Engineer: The target is a DUF4304 domain-containing protein from Sphingomonadaceae: MAYAETTTVAVEKSIAEIIGLLKKAGAVRIGQVEEPGSFTIEFFLSDRRIRFCVILPAIDEMPSVDGRGSTLTAQRRRDILAQRHRQRARALLLVIKAKLESVESRVETFEQAFLANVVLPGGATVYDSISAPIADQYAGGTPGQLRLESGGR

The starting minibinder is: DEEEEEEEDLEFLQNLARYVAKKSPPGSKSIIRFYSKRPDADPDDDSDDGFRQLVVVYIPNHPVAYIYDPGKYDLKAIRLPNGSILITPLSAN

Predicted structure:
């Protein structure tokens, strides 16, 4: 995918493209949430509620110096931040597009492709419910202890 | 049937609003945009004209969220004593 679009494409436009893609895929209910520091896309498709919440970096995460050690101006740091936000929104579009294409080509089922982002009763995603148990198992746990919590919140 | 579709639209929106309310810090502002397929649209119509849009502006600790509804959802959001958000019709017009 050419990145010329990702260097100049506004976050709002990338989100509009995601919504259009979901409409074309047959989603009849789509939510978009705009918040300081994050955006969320939630939709209903194939009898499942799917949620993606993207955390956007803050200004204090931007570098204070360039690659040669010179101090970046406040404006330059804001420009870098805006670019990182554009890149994250564009990346989500690519992820959703790839998952939908994988389903259409029958490489995956819909639930397989979106499993981590399926919203369970109670409002948590599968990822929200399972990430800590998985991390515990990698830290020394027993594989048979993994559990999926209904409702997660 | 249109009544079932409207109830499913409201259920989706209420669940999303609860998620937003639960995670929103005090003093923040969240803008929720909801797109739903019009019940009278051609099933194959995926254009913007085939969808309604509802915009909810949510601010924690404010008694009422602001709702803009060009699709004629006359809705209000009410913060309940337990901290959750109820989205309910304003009136039947």
């Amino acid at each position: 995918m050419a990145y010329a679009e990702t260097t100049t494409v506004a976050v709002e436009k990338s989100i509009a493209e995601i919504i259009g893609l979901l409409k074309k895929a047959g989603a009849v209910r789509i939510g978009q949430v705009e918040e300081p520091g994050s955006f969320t896309i939630e939709f209903f498709l194939s009898d499942r509620r799917i949620r993606f919440c993207v955390i956007l970096p803050a200004i204090d995460e931007m570098p204070s110096v360039d690659g040669r050690g010179s101090t970046l101006t406040a404006q330059r740091r804001r420009d870098i931040l805006a670019q990182r936000h554009r890149q994250r929104a564009r990346a989500l579009l690519l992820v959703i597009k790839a998952k939908l294409e994988s389903v259409e080509s029958r490489v995956e089922t819909f639930e397989q492709a979106f499993l981590a982002n399926v919203v369970l009763p109670g409002g948590a995603t599968v990822y929200d419910s399972i990430s800590a148990p998985i991390a515990d198992q990698y830290a020394g746990g027993t594989p048979g202890q993994l559990r999926l919590e209904s409702g997660g919140r | 049937d249109e009544e079932e579709e409207e109830e499913e639209d409201l259920e989706f929106l209420q669940n999303l609003a609860r998620y937003v309310a639960k995670k929103s810090p005090p003093g923040s502002k969240s803008i929720i945009r909801f797109y739903s397929k019009r019940p009278d649209a051609d099933p194959d119509d995926d254009s913007d004209d085939g969808f309604r849009q509802l915009v909810v502006v949510y601010i924690p600790n404010h008694p009422v969220a602001y709702i803009y509804d060009p699709g004629k959802y006359d809705l209000k959001a009410i913060r309940l004593p337990n901290g959750s958000i109820l989205i309910t019709p304003l009136s039947a017009n």

Analyst: All structures and outcomes here are computed predictions, with no binding measurements behind them.

Engineer: The first mutant changes binder Asn15 to Gly, Lys23 to Arg and Asp46 to Ser. What do these residues touch, and what happens?

Analyst: In the first helix, Asn15 grazes target Arg49 and Lys23 forms a salt bridge with target Glu35. Asp46, in a loop, rests against target Lys24. The modelled interaction gets stronger, making this the reference. Arg23 keeps the bridge and adds a hydrogen bond to target Ser38, while binder Tyr19 gains one to target Thr40. Ser46 loses its contact, but binder Asp49 now pairs with target Lys23. Arginine's extra hydrogen-bond donors may help, though no substitution is isolated.

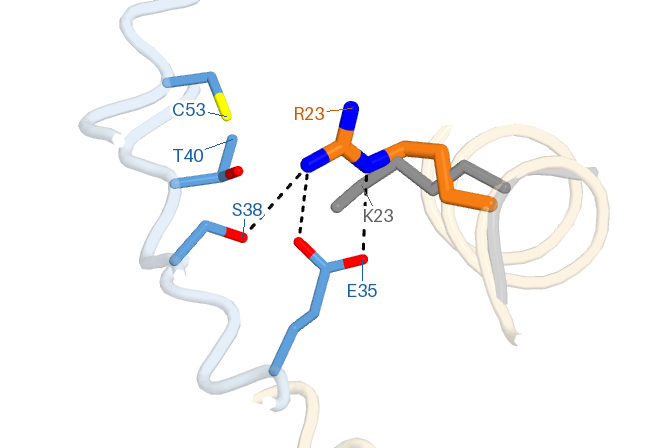
Binder Lys23 to Arg near target Glu35, Ser38, Thr40 and Cys53, with the old side chain gray, the new one orange and target residues blue. Only one of the repeated predictions is pictured each time, with dashes for its possible hydrogen bonds; the description keeps to bonds found in a majority of the models.

Engineer: What about binder Glu8 to Leu, Val20 to Met and Lys37 to Met?

Analyst: Helix residues Glu8 and Val20 contact target Arg29 and Val33, respectively, and Lys37, in the first strand, pairs its backbone with target Val28. This mutant has a weaker modelled interaction. Both methionines keep the old contacts, but Leu8 cannot form glutamate's salt bridge with Arg29, which is a plausible cost.

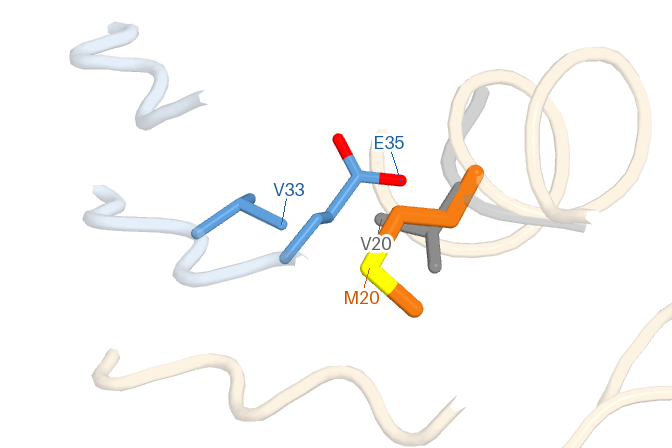
Binder Val20 to Met beside target Val33 and Glu35.

Engineer: And binder Phe12 to Ile with Leu16 to Ala?

Analyst: Both sit in the first helix. Phe12 nestles among target Arg29, Ile30, Glu42, Phe43, Phe44 and Arg49, while Leu16 covers target Gly31, Val33 and Glu42. The modelled interaction becomes much weaker. Ile12 reaches only Phe44, and Ala16 has no lasting contact. The smaller side chains probably leave this patch underfilled.

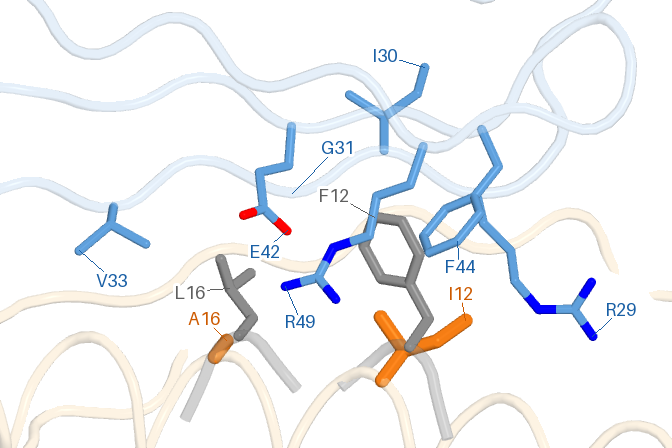
Binder Phe12 to Ile and Leu16 to Ala, with target residues including Arg29, Val33, Glu42 and Phe44.

Engineer: Suppose binder Phe12 goes to Glu, Leu16 to Thr and Ser36 to Ile.

Analyst: The first two cover that same patch, and Ser36, in the first strand, brushes target Val28 and Arg29. The result is a far weaker modelled interaction, with no reliable placement of the binder from which to read contacts. Replacing nonpolar packing with polar groups, including a negative charge near target Glu42, is a likely cause.

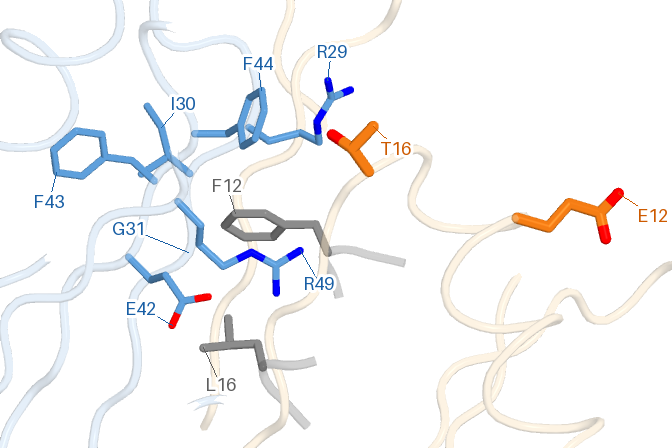
Binder Phe12 to Glu and Leu16 to Thr, overlaid on the reference pose near target Arg29, Glu42, Phe44 and Arg49.

Engineer: How do binder Tyr19 to Glu and Arg33 to Asp fare?

Analyst: From the helix, Tyr19 hydrogen-bonds to target Thr40 and lies against it and target Arg51. Strand residue Arg33 meets target Gln32 through packing and a backbone hydrogen bond. Together the substitutions weaken the modelled interaction. Glu19 gains a salt bridge to Arg51 but loses Thr40, and Asp33 keeps only the backbone bond. An exposed charge pair may not repay the loss of tyrosine's ring and hydroxyl, and Asp is also poorly suited to strands.

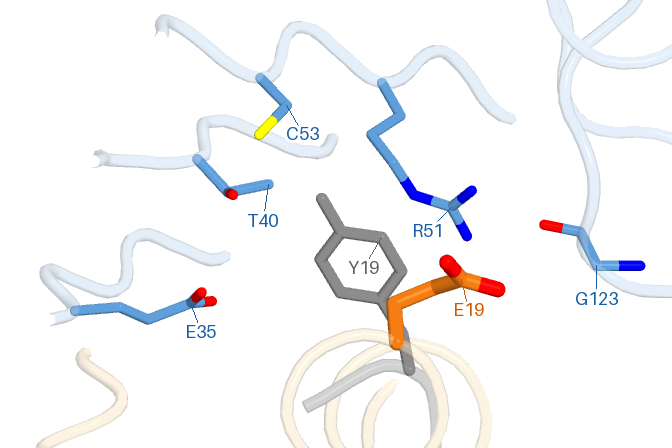
Binder Tyr19 to Glu, with target residues including Thr40 and Arg51.

Engineer: What happens with binder Arg33 to Thr and Tyr58 to Leu?

Analyst: Arg33 again starts against target Gln32, while Tyr58, in the second strand, has no regular target contact. Here the modelled interaction strengthens, and this mutant becomes the reference. Thr33 retains the backbone bond, and binder Ser24 and Ser30 recover hydrogen bonds to target Glu35 that the first mutant lacks. Like Asp, Thr gives up the packing on Gln32, but it favors strands and may steady the pairing. Leu58 stays off the target, though it could contribute through the fold.

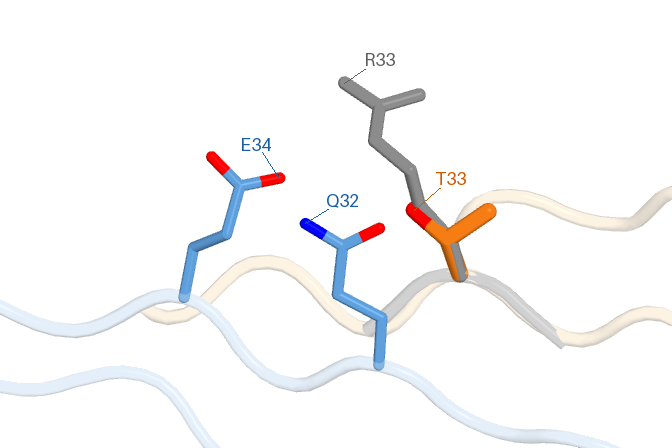
Binder Arg33 to Thr beside target Gln32 and Glu34.

Engineer: Next is binder Ser28 to Lys, Arg52 to Gly and Ser91 to Val.

Analyst: The serines are in loops and Arg52 is in the second strand, none in stable contact with the target. The modelled interaction weakens sharply. Lys28 now touches target Pro36, while binder Tyr19 loses target Thr40. The contacts hardly explain so large a drop, but a flexible glycine could destabilize the binder's sheet.

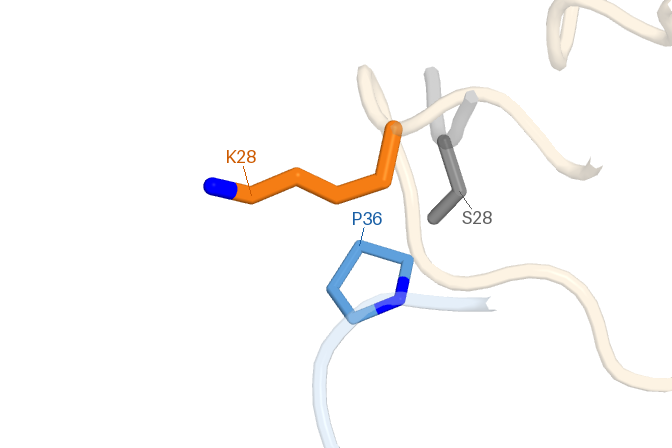
Binder Ser28 to Lys near target Pro36.

Engineer: What if binder Ser28 to Lys comes with Glu2 to Ala and Lys22 to Arg?

Analyst: Ser28 and helix residue Glu2 are off the interface, while Lys22, late in the helix, hydrogen-bonds to the backbone of target Gly122. The modelled interaction is essentially unchanged, so the reference stays. Arg22 only skims target Gly122 and Gly123, and the other two make no lasting contact. Lys28 seems tolerable, which points toward Gly52 or Val91 in the previous mutant.

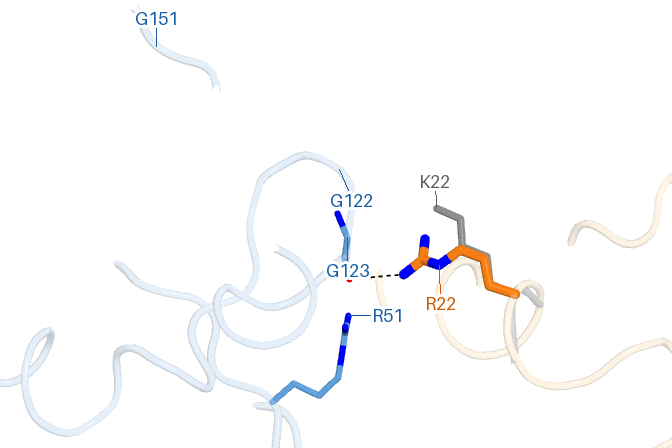
Binder Lys22 to Arg, with target residues including Arg51, Gly122 and Gly123.

Engineer: Consider binder Leu16 to Tyr, Lys22 to Phe and Ile31 to Leu.

Analyst: In this reference, Leu16 leans on target Glu42, Lys22 bonds to target Gly122, and strand residue Ile31 pairs its backbone with target Glu34. A much weaker modelled interaction follows. Tyr16 reaches widely, from target Gly31 and Val33 to Thr40 and Glu42, but binder Tyr19 loses Thr40. Phe22 loses Gly122, while Leu31 keeps its pairing. The larger ring at 16 may crowd the helix against the target, so extra contacts need not mean a better fit.

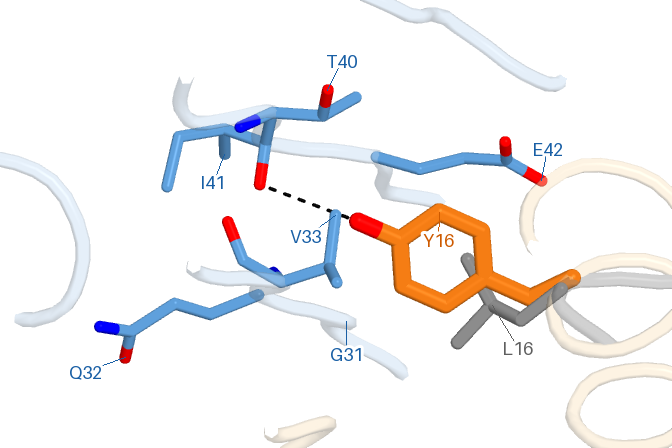
Binder Leu16 to Tyr, with target residues including Gly31, Val33, Thr40 and Glu42.

Engineer: What do binder Ala21 to Met and Leu86 to Asp do?

Analyst: Ala21 is in the first helix and Leu86 in the fifth strand, and neither engages the target. The modelled interaction comes out weaker. The new residues make no contact either, though binder Tyr19 again lets go of target Thr40. The effect is presumably indirect, perhaps from putting a charge in place of a nonpolar strand residue.

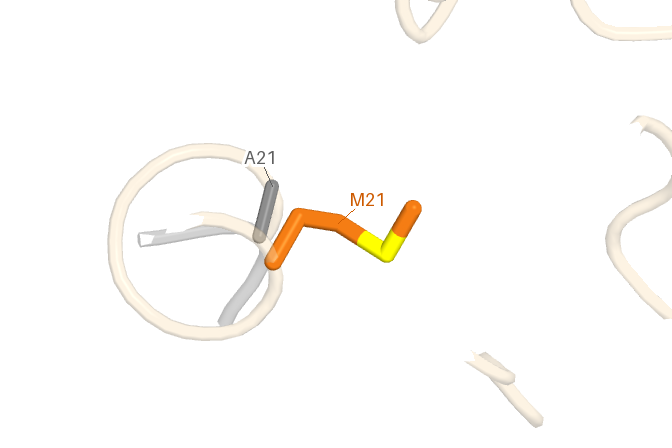
Binder Ala21 to Met, with no target residue near enough to show.

Engineer: How about binder Leu16 to Glu, Val20 to Arg and Phe51 to Leu?

Analyst: Leu16 and Val20 rest on target Glu42 and Val33, respectively, and Phe51, in the second strand, lies against target Lys23 and Val28. These substitutions greatly weaken the modelled interaction, and no dependable pose emerges. Two charges on the helix's nonpolar face would be costly to bury, and Glu16 may repel Glu42. The share due to Leu51 is unknown.

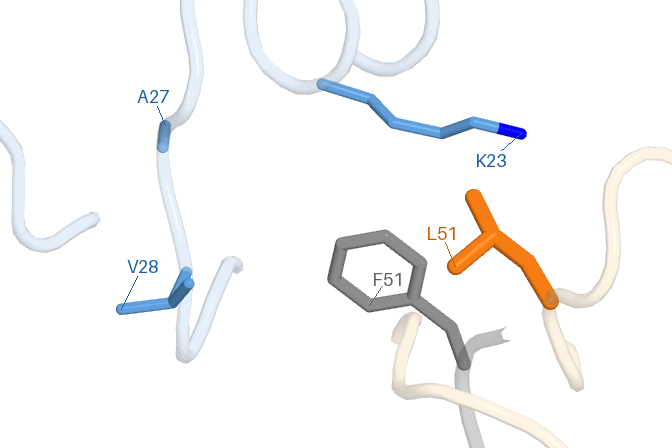
Binder Phe51 to Leu near target Lys23, Ala27 and Val28.

Engineer: And binder Ile31 to Leu, Phe34 to Val and Asp49 to Gly?

Analyst: In the first strand, Ile31 pairs with target Glu34 and Phe34 presses against target Arg29. Loop residue Asp49 forms a salt bridge with target Lys23. The modelled interaction is far weaker. Leu31 keeps its backbone bond, but Val34 merely brushes target Ile30 and Gly31, and Gly49 loses the bridge. The missing ring and charge are the likelier causes, although Leu31 appears in another much weaker mutant and cannot be cleared.

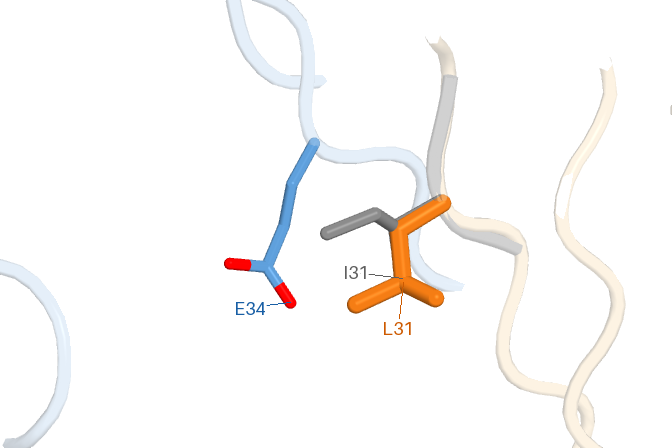
Binder Ile31 to Leu beside target Glu34.

Engineer: What comes of binder Ser30 to Val with Asp69 to Ser?

Analyst: Ser30, in the first strand, hydrogen-bonds to target Glu35, while Asp69 lies in a loop off the interface. With this pair the modelled interaction gets weaker. Val30 touches Glu35 but has no hydroxyl to bond with it, and Ser69 makes no contact. Either substitution could be responsible.

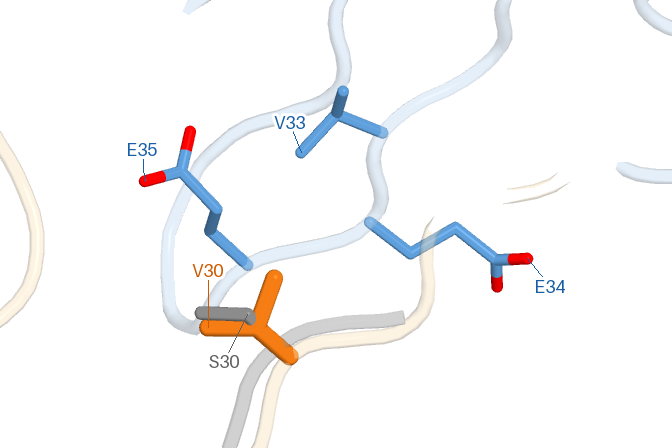
Binder Ser30 to Val near target Val33, Glu34 and Glu35.

Engineer: Take binder Glu7 to Lys with Lys22 to Arg.

Analyst: Both are in the helix, Glu7 free of the target and Lys22 bonded to the backbone of target Gly122. The modelled interaction holds about level, and the reference is kept. Lys7 stays free, and this time Arg22 preserves the bond. Either basic residue seems acceptable at 22, whether or not that bond persists.

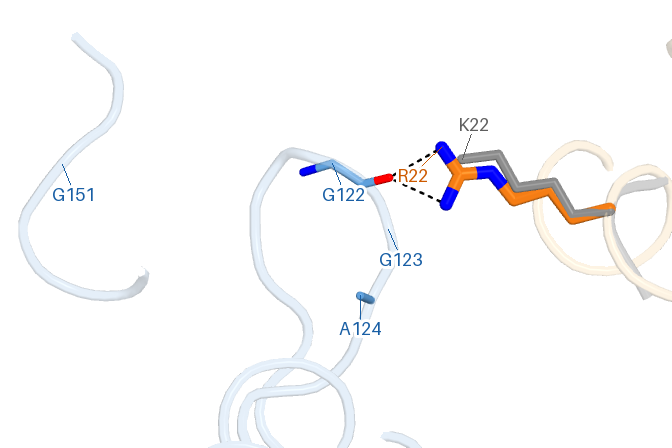
Binder Lys22 to Arg, with target residues including Gly122, Gly123 and Ala124.

Engineer: What about binder Gln14 to Lys with Ser30 to Val?

Analyst: Helix residue Gln14 has no steady partner on the target, and Ser30 bonds to target Glu35. There is little change in the modelled interaction. Lys14 makes no contact, and Val30 again sits against Glu35. The serine's hydrogen bond therefore looks dispensable, suggesting that Asp69 to Ser accounts for the earlier weakening, unless Lys14 compensates here.

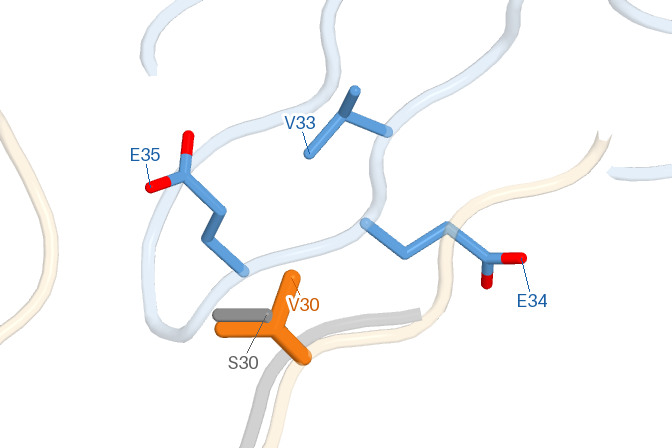
Binder Ser30 to Val alongside target Val33, Glu34 and Glu35.

Engineer: Which design is best overall?

Analyst: The standing reference, which carries Asn15 to Gly, Lys23 to Arg, Arg33 to Thr, Asp46 to Ser and Tyr58 to Leu. Its modelled interaction is much stronger than the starting design's, and its interface is predicted with confidence.

Its sequence is: DEEEEEEEDLEFLQGLARYVAKRSPPGSKSIITFYSKRPDADPDDSSDDGFRQLVVVLIPNHPVAYIYDPGKYDLKAIRLPNGSILITPLSAN

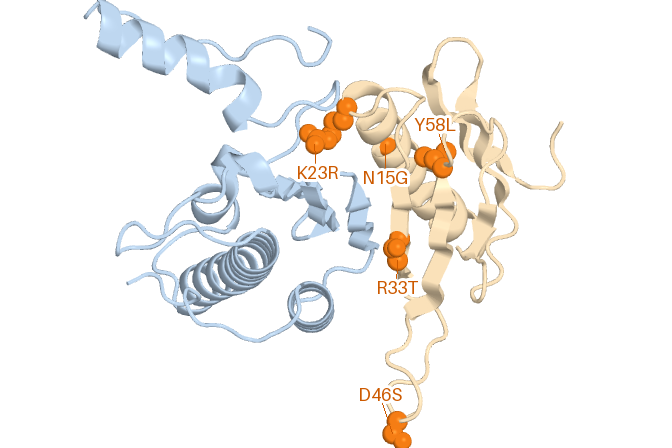
The final complex, with the target pale blue, the binder pale orange and side chains that differ from the start as orange spheres.

Engineer: So what does this target want from a binder?

Analyst: The predictions favor a strand and a helix working together, though the grouped substitutions leave individual roles inferred. Binder positions 31, 33, 35 and 37 pair their backbones with target Glu34, Gln32, Ile30 and Val28, with strand-friendly Thr at 33. The helix supplies aromatic Phe12, medium-sized nonpolar Leu16 and Val20, and Tyr19 against target Thr40 and Arg51. Binder Phe34 and Phe51 add aromatic packing.

Around that core, the favored design has complementary charges: binder Glu5, Glu8 and Asp9 face target Arg29, binder Arg23 faces target Glu35, and binder Asp49 faces target Lys23. Binder positions 22 and 30 allow some variation. The predictions argue against shrinking or charging the helix's nonpolar face, putting a bulky ring at 16, and placing Gly or Asp in the binder's strands, even away from the target.